Designing a minibinder against a But2 domain protein from Venturia

The target is the ubiquitin 3 binding protein But2 C-terminal domain-containing protein from Venturia, possibly just one domain of it.

Target sequence: MKQSFFASVCLLLAAAEAQQVFYPSLIIPIASDQPNQAFGTQTSGTIKWTQANAASTEIVFDNLPAGGTKCRLNFVLNKNGPWNLDVKSPQPWQFGIYNIIGGYVGQQDTWNKHPLVTNLVANVTLSAVGAQIRADVSEHTVPCAGGKAQYMLQSYPRPFTFSWFELNDVPAGNQNGITFVIQ

The site combines strands and loops, including the target's N80 to V87 stretch and its S163 to F165 strand. All structures and binding effects described here come from computation rather than experiment.

The starting minibinder has 69 residues: MSESDLTGAGLRSPDPEVRRAVLQFNKELLADKPEKLESLAEFLASIDNPDVKKEIDEIIAEIRRRLAQ

Predicted complex (target, then binder):
């Protein structure tokens, strides 16, 4: 019994190591069935691939500090957060996080006109864990250059429909969605 | 499977009082941020899940009443 308590305390102390968590400044859906519609920034994101249409979401982090040693992306599905996943999609339930180059993400971006999406940065897997859905982000790092960081969240070319309402960590433990983490 | 969509774990509870409490929590979290509260209502309206439809519709109605004040 004592070792289980000490192990729990040690894990909590390790989890309390300083890290900085940053939330998106822009969340911009783009949709193939409205290919010239500029939705602008929203409070929610959509990632979809169906026989009829697709949707992706541009994410921008602004005002990132420079000088971090290890930077990564995280995605959290909060047990009480607003999100939706179509279970008719074949497992595994997954989407990719991709780099954006060649321009800045902006409020006028559309399916037909947005900066270039390039290499995969990370994979996000959604899986059933009892009554909950857990999001797990693949091992990766991203540059800690500071300033602006831009990503496309996009389905693979297989059936998938997922949306979420982005919440920060106020109150503590309320985070739902994507973050940029500096350690 | 007759229910096609999954939502947050609290919204998938078999207990409708738990489902309502989760929706109430999210509504109150945004109570002083009317643009975000409106966005929450729009997001909830987009959920096509018959198992939670009643609770979602009730919360959307409450949000819209608050925004009309």
């Amino acid at each position: 019994m004592k070792q289980s308590f000490f192990a729990s305390v040690c894990l909590l102390l390790a989890a309390a190591e300083a890290q900085q968590v940053f939330y998106p400044s822009l969340i911009i859906p783009i949709a193939s069935d409205q290919p010239n519609q500029a939705f602008g920034t929203q409070t929610s994101g959509t990632i979809k691939w169906t026989q009829a249409n697709a949707a992706s979401t541009e994410i921008v982090f602004d005002n990132l500090p420079a000088g971090g040693t290890k930077c990564r992306l995280n995605f959290v599905l909060n047990k009480n957060g607003p999100w939706n996943l179509d279970v008719k999609s074949p497992q595994p339930w997954q989407f990719g996080i991709y780099n954006i180059i060649g321009g800045y993400v902006g409020q006028q971006d559309t399916w037909n006109k947005h900066p270039l999406v390039t290499n995969l940065v990370a994979n996000v897997t959604l899986s059933a864990v009892g009554a909950q859905i857990r999001a797990d982000v693949s091992e990766h790092t991203v540059p800690c250059a500071g300033g602006k960081a831009q990503y496309m969240l996009q389905s693979y070319p297989r059936p998938f429909t997922f949306s979420w309402f982005e919440l920060n960590d106020v109150p503590a433990g309320n985070q739902n969605g994507i973050t940029f983490v500096i350690q | 499977m007759s229910e096609s969509d999954l939502t947050g774990a609290g919204l998938r509870s078999p207990d409708p009082e738990v489902r309502r409490a989760v929706l109430q929590f999210n509504k109150e979290l945004l109570a002083d941020k009317p643009e975000k509260l409106e966005s929450l209502a729009e997001f909830l309206a987009s959920i096509d899940n018959p198992d939670v439809k009643k609770e979602i519709d009730e919360i959307i109605a409450e949000i819209r009443r608050r925004l009309a004040q």

Its helix 1 meets the target through N26, L29 and L30, and helix 2 through S39, L40 and F43, while L6 and I47 add contacts from loops. Each mutant is made from the best design so far, called the parent, and compared with it. Mutations are always in the binder, and they are dropped unless the mutant becomes the parent.

Mutant 1. D5L+S39P+L40R changes a loop residue that grazes target V87 and two in helix 2: S39, which rests on target T43 and F165, and L40, on target P82 and F165. The mutant is predicted to bind more weakly and has no reliable pose. Proline may distort the helix, and arginine brings charge to a nonpolar patch, but their effects cannot be separated.

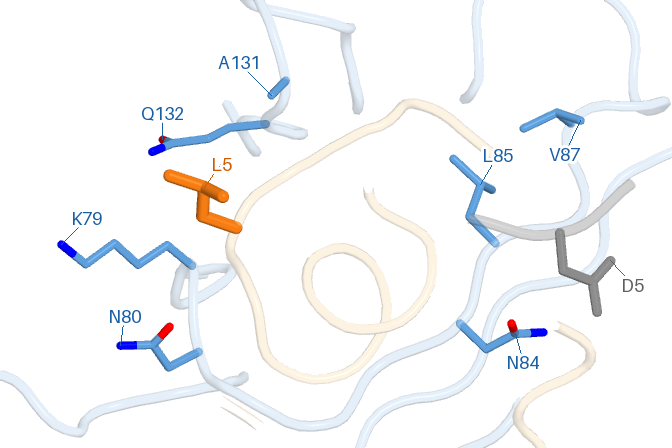
D5L overlaid on the parent's pose near target N84, L85 and V87, with the old side chain gray, the new one orange and target residues blue. Dashes in these pictures mark polar contacts in a single prediction; some don't hold up in repeat predictions, and the text doesn't count them.

Mutant 2. L29G+L30A shortens two helix 1 leucines, the first lying against target L167 and P171, the second against target F165. The calculation disfavors the pair and finds no dependable placement. Both mutations remove hydrophobic surface, and glycine may also loosen the helix.

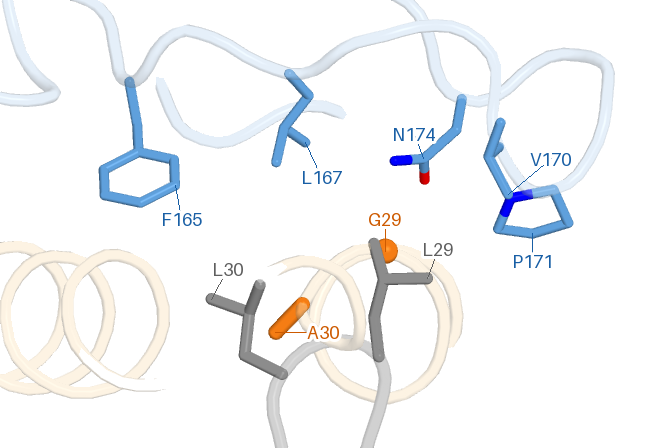
L29G+L30A beside target F165, L167 and P171.

Mutant 3. V22Q replaces a helix 1 valine that only brushes target N80. The result is a predicted loss, with the pose left uncertain. So light a contact does not explain this, although valine might help hold the binder's own fold together.

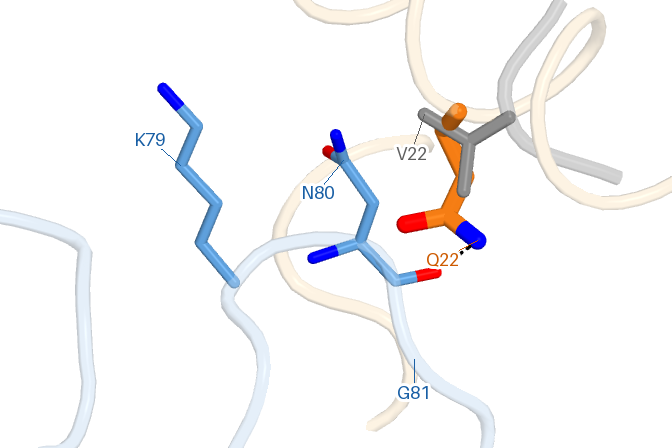
V22Q near target K79, N80 and G81.

Mutant 4. L40M alters the helix 2 leucine that sits on target P82 and F165. It is predicted to be harmful, and no convincing pose emerges. Methionine is also hydrophobic, so the patch probably prefers leucine's compact, branched shape to a longer, more flexible chain.

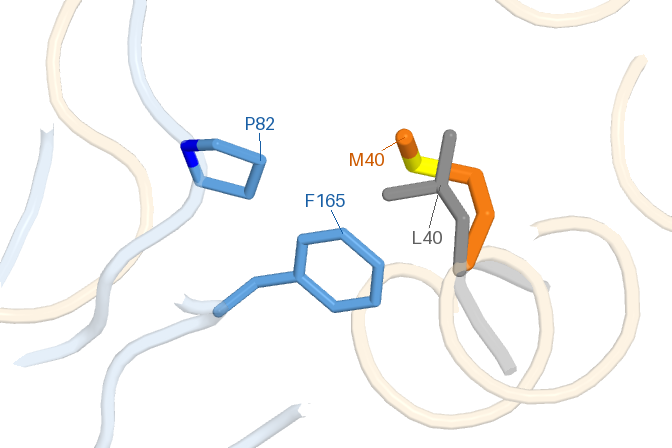
L40M overlaid on the parent's pose at target P82 and F165.

Mutant 5. N26V+S39L puts hydrophobic residues in both helices. N26 hydrogen-bonds to the backbone of target N80 and touches target P82, while S39 meets target T43 and F165. Binding is predicted to be worse, and the arrangement is unresolved. Valine cannot make the side-chain hydrogen bond and leucine may be too large, so either could be responsible.

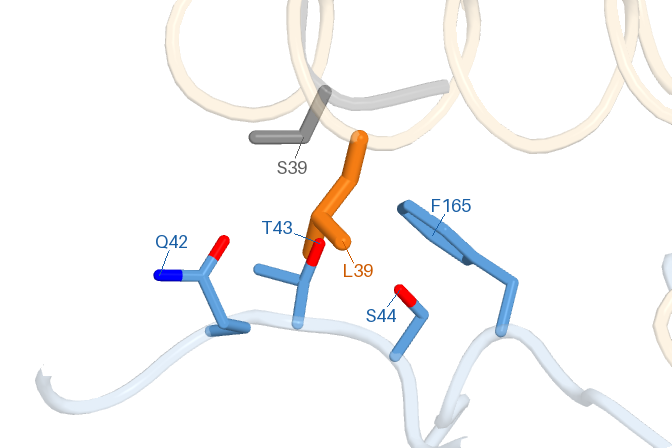
S39L overlaid on the parent's pose near target T43, S44 and F165.

Mutant 6. A9R+L11I+F25Y changes three marginal residues. In the loop, A9 skims target K79, W83, A131 and Q132, and L11 has no consistent partner; in helix 1, F25 grazes target N174. This mutant is predicted to bind much more tightly and becomes the parent. The pose shifts: R9 lies against target K79, I11 brushes target W83, and Y25 hydrogen-bonds to target N174. The added hydroxyl and arginine's longer reach plausibly help, though no mutation can take the credit alone.

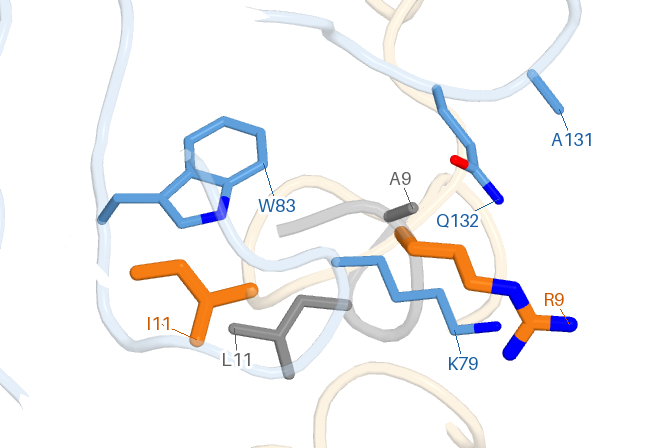
A9R+L11I near target K79, W83, A131 and Q132.

Mutant 7. T7V+N26T+F43I involves loop residue T7, on target V87, and N26, bonded to the target N80 backbone. It also replaces helix 2's F43, which nestles among target S44, P82, W83, S163, W164 and F165. A large predicted loss follows, without a trustworthy pose. Isoleucine may underfill the ring's space, and threonine may be too short to reach the backbone.

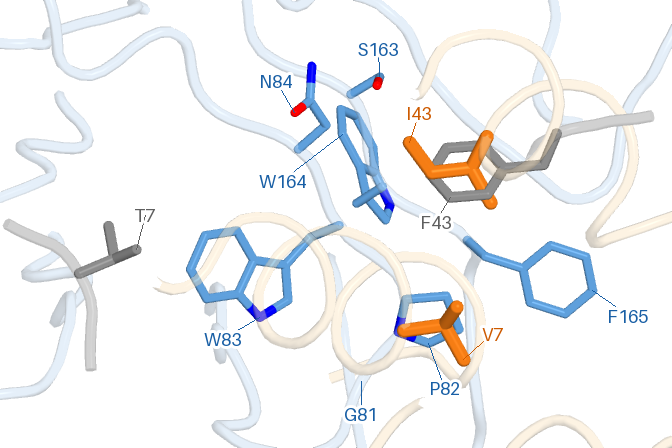
F43I+T7V overlaid on the parent's pose, with target P82, W83, W164 and F165.

Mutant 8. S4R+D5Q+L40T changes two loop residues with no lasting target contact, along with L40 on target P82 and F165. The calculation strongly disfavors it and cannot settle on a pose. The smaller, more polar threonine is the likeliest cause, since even methionine was disfavored there, but the loop mutations may contribute.

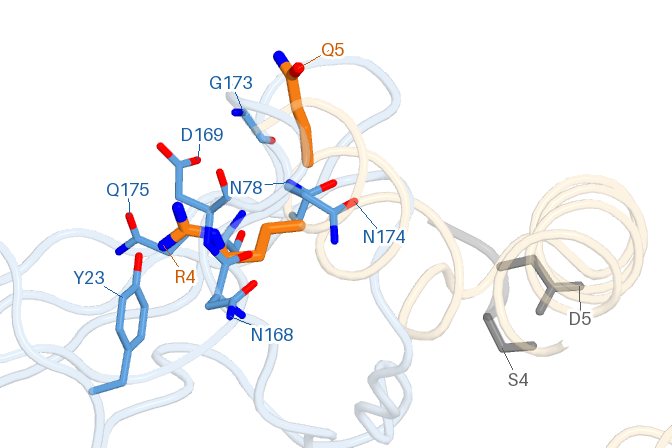
S4R+D5Q overlaid on the parent's pose near target N168, D169 and N174.

Mutant 9. R9Q+S39D+F43V replaces the arginine on target K79, the serine on target T43 and F165, and the ring lodged by target P82 and W164. The mutant is predicted to bind far more weakly, with no clear docking arrangement. Shortening position 9, placing a charge beside an aromatic ring and shrinking position 43 could each be costly.

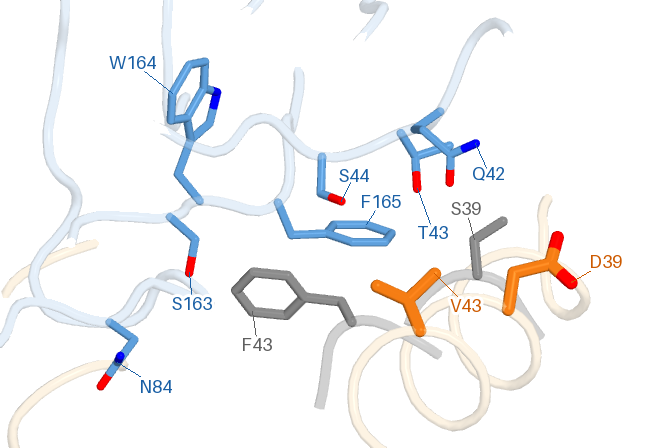
F43V+S39D overlaid on the parent's pose near target T43, S44, W164 and F165.

Mutant 10. Y25K exchanges the helix 1 tyrosine that hydrogen-bonds to target N174. This single mutation is predicted to be very harmful and leaves the pose in doubt. Lysine can donate hydrogen bonds too, but its flexible, charged chain is probably a poor substitute for a hydroxyl held on a rigid ring.

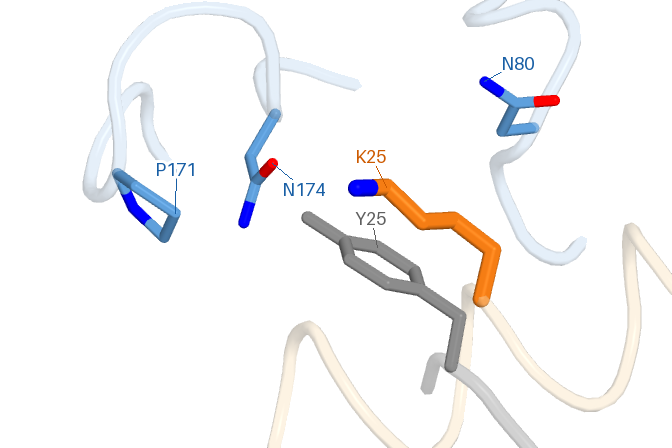
Y25K beside target N80, P171 and N174.

Mutant 11. T7L+G8T+S39F enlarges T7 on target V87, G8 at the edge of target A131, and S39 on target T43 and F165. Predicted binding is much worse, and no pose is reliable. Threonine restricts a loop backbone more than glycine does, and phenylalanine may crowd helix 2, although neither is tested alone.

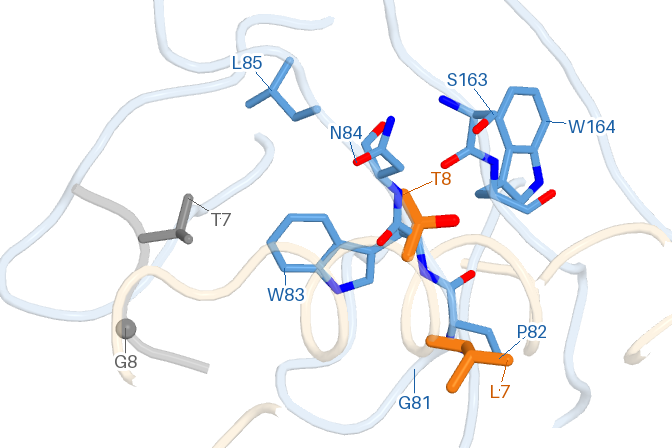
T7L+G8T overlaid on the parent's pose near target W83, N84 and L85.

Mutant 12. R9K swaps the loop arginine lying on target K79 for another positive residue. The predicted loss is large. K9 gives up that contact and only skims target W83. Charge alone therefore seems insufficient, and arginine's reach or flat guanidinium group may be what matters.

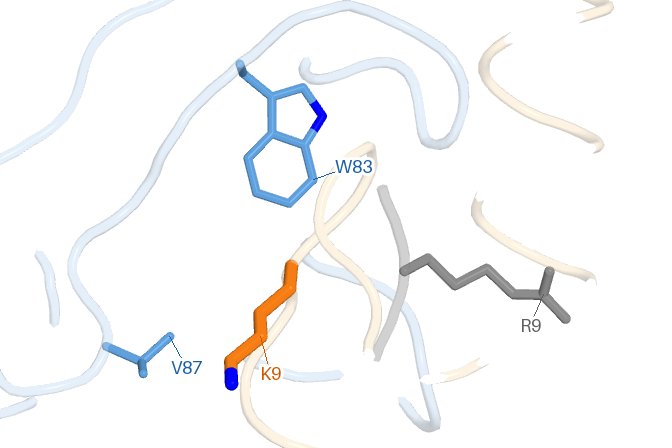
R9K with target W83 and V87, the parent binder overlaid on the mutant's pose.

Mutant 13. R12N shortens a loop arginine that lightly touches target N84, L85 and V87. It is favored by the calculation and becomes the parent. N12 hydrogen-bonds to the backbone of target W83. Elsewhere, binder R9 bonds to the target A131 backbone and packs against target I133, and binder D51 forms a salt bridge with target K88. The short amide probably suits the exposed backbone and lets the loop settle.

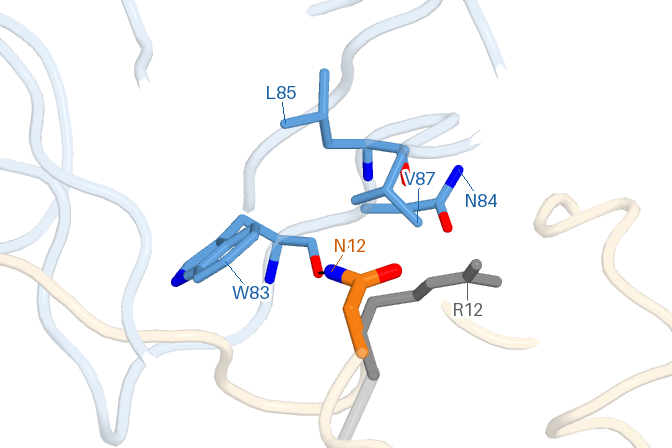
R12N beside target W83, N84, L85 and V87.

Mutant 14. L40K+F43L changes neighboring helix 2 residues that both press on target P82 and F165. The pair is predicted to be very harmful, and a dependable pose is lost. Lysine would bring charge into a hydrophobic contact, while leucine lacks phenylalanine's broad face; the share of each is unknown.

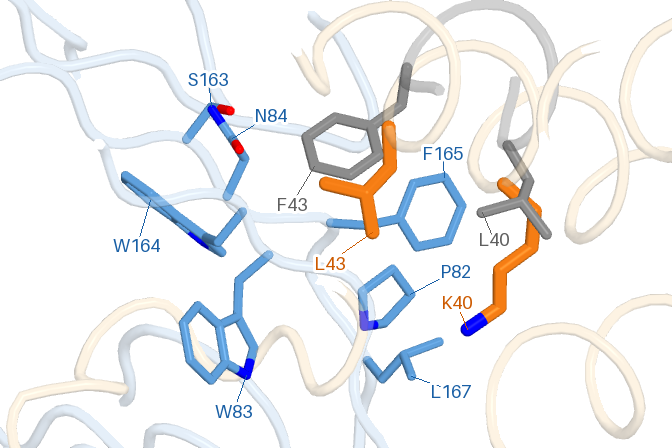
F43L+L40K overlaid on the parent's pose at target P82, W83, W164 and F165.

Mutant 15. N26M replaces the helix 1 asparagine that bonds to the target N80 backbone and touches target P82. The mutant is predicted to bind much more weakly and cannot be placed with confidence. With the earlier valine and threonine mutants, this isolated change suggests that the position needs an amide of the right reach.

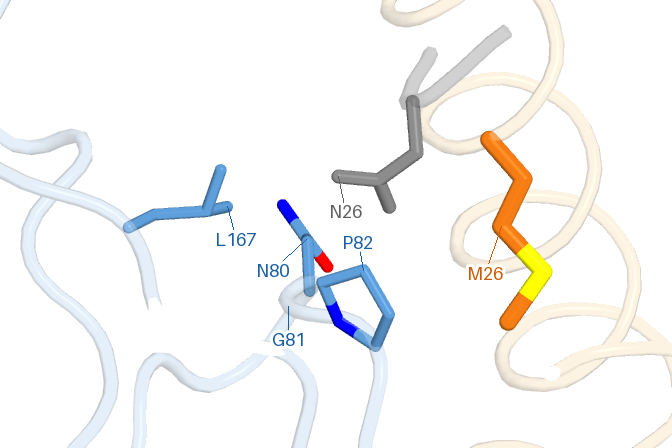
N26M near target N80, G81 and P82.

Mutant 16. Y25L removes a ring that now rests on target N80 as well as bonding to target N174. The calculation disfavors it. L25 only grazes target N80 and makes no bond to target N174, and binder R9 loses its bond to the target A131 backbone. Leucine probably retains too little of tyrosine's packing, and it has no polar tip.

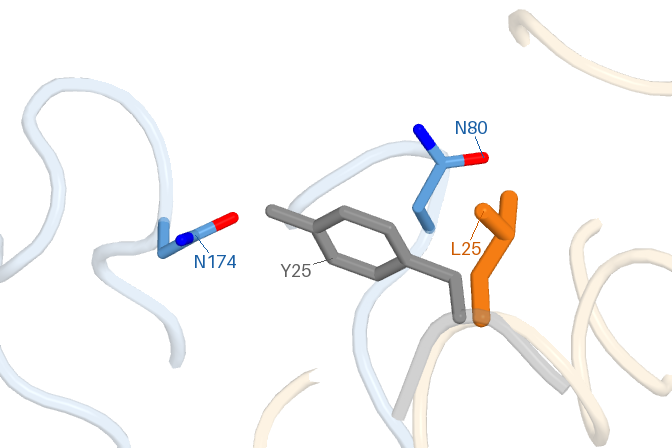
Y25L with target N80 and N174.

Mutant 17. G8D+L29F+K36I alters three contacts. The G8 backbone hydrogen-bonds to that of target I133, L29 lies on target L167, P171 and N174, and helix 2's K36 touches target T43. The outcome is a large predicted loss with an uncertain pose. Aspartate may disturb the backbone pairing, or phenylalanine may overfill leucine's place, but the cause is not isolated.

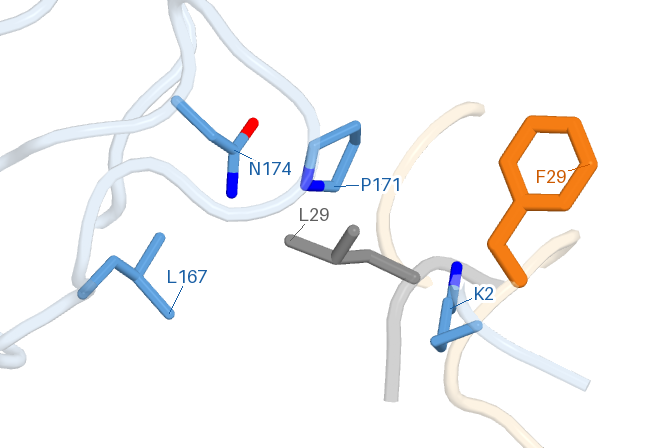
L29F overlaid on the parent's pose near target L167, P171 and N174.

Mutant 18. T7S+S39A trims a loop threonine that now just brushes target K79 and the serine on target T43 and F165. The mutant is predicted to bind better and becomes the parent. Both new residues keep the same partners. Binder Y25 adds packing on target N174, while binder R9 loses its bond to the target A131 backbone, so that bond appears dispensable. Alanine favors helices and suits a nonpolar neighbor, which may help, but the contacts do not clearly explain the gain.

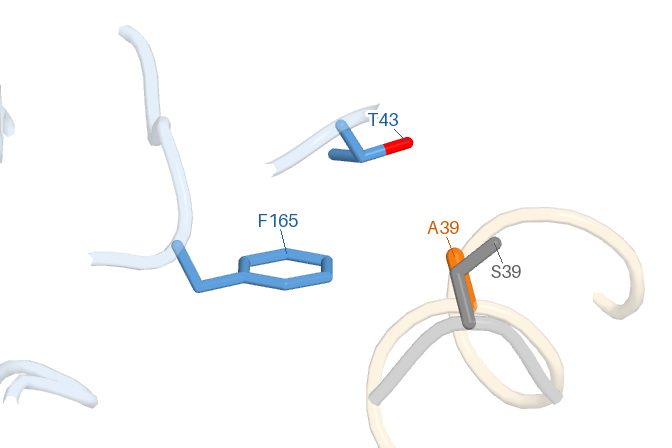
S39A against target T43 and F165.

The best design overall is mutant 18, which carries T7S+A9R+L11I+R12N+F25Y+S39A. It is predicted to bind far better than the start, and its modelled interface is confident.

Final sequence: MSESDLSGRGINSPDPEVRRAVLQYNKELLADKPEKLEALAEFLASIDNPDVKKEIDEIIAEIRRRLAQ

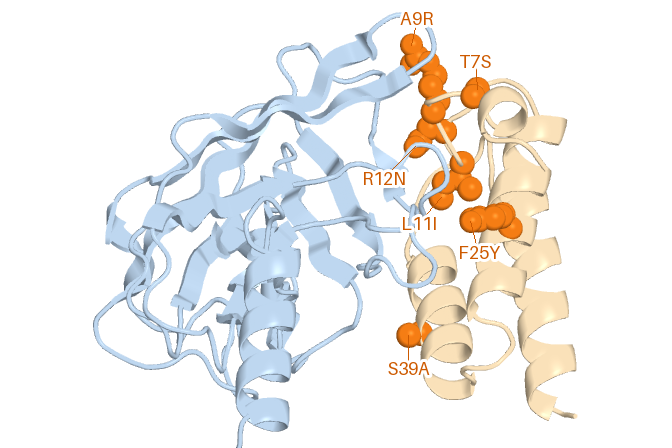
The whole final complex, with the target pale blue, the binder pale orange and side chains that differ from the start as orange spheres.

The predictions favor a binder that covers the target's nonpolar patch around P82 and F165 with closely fitting side chains. That means keeping the binder's aromatic F43, the leucines at 30 and 40, and a small residue such as alanine at 39, with L29 against target L167 and P171. The evidence is most direct for L40, since the other positions were only changed in combination.

Around that patch, the calculations favor precise polar contacts. Binder N26 bonds to the target N80 backbone, N12 to the backbone of target W83 and L85, and Y25 offers a ring and hydroxyl to target N80 and N174. In the binder's loop, G8 pairs with the backbone of target A131 and I133, R9 rests on target I133, and I11 on target W83. Binder V22 on target N80, I47 on target N84 and the salt bridge from D51 to target K88 complete the interface.

The predictions argue against charge, bulk or proline at binder position 39 and against shrinking F43, with the caution that those mutations came with others. They also disfavor replacing V22, Y25 or N26. Even conservative swaps such as L40M and R9K are predicted losses, so this target appears to care about side-chain shape as well as chemical class.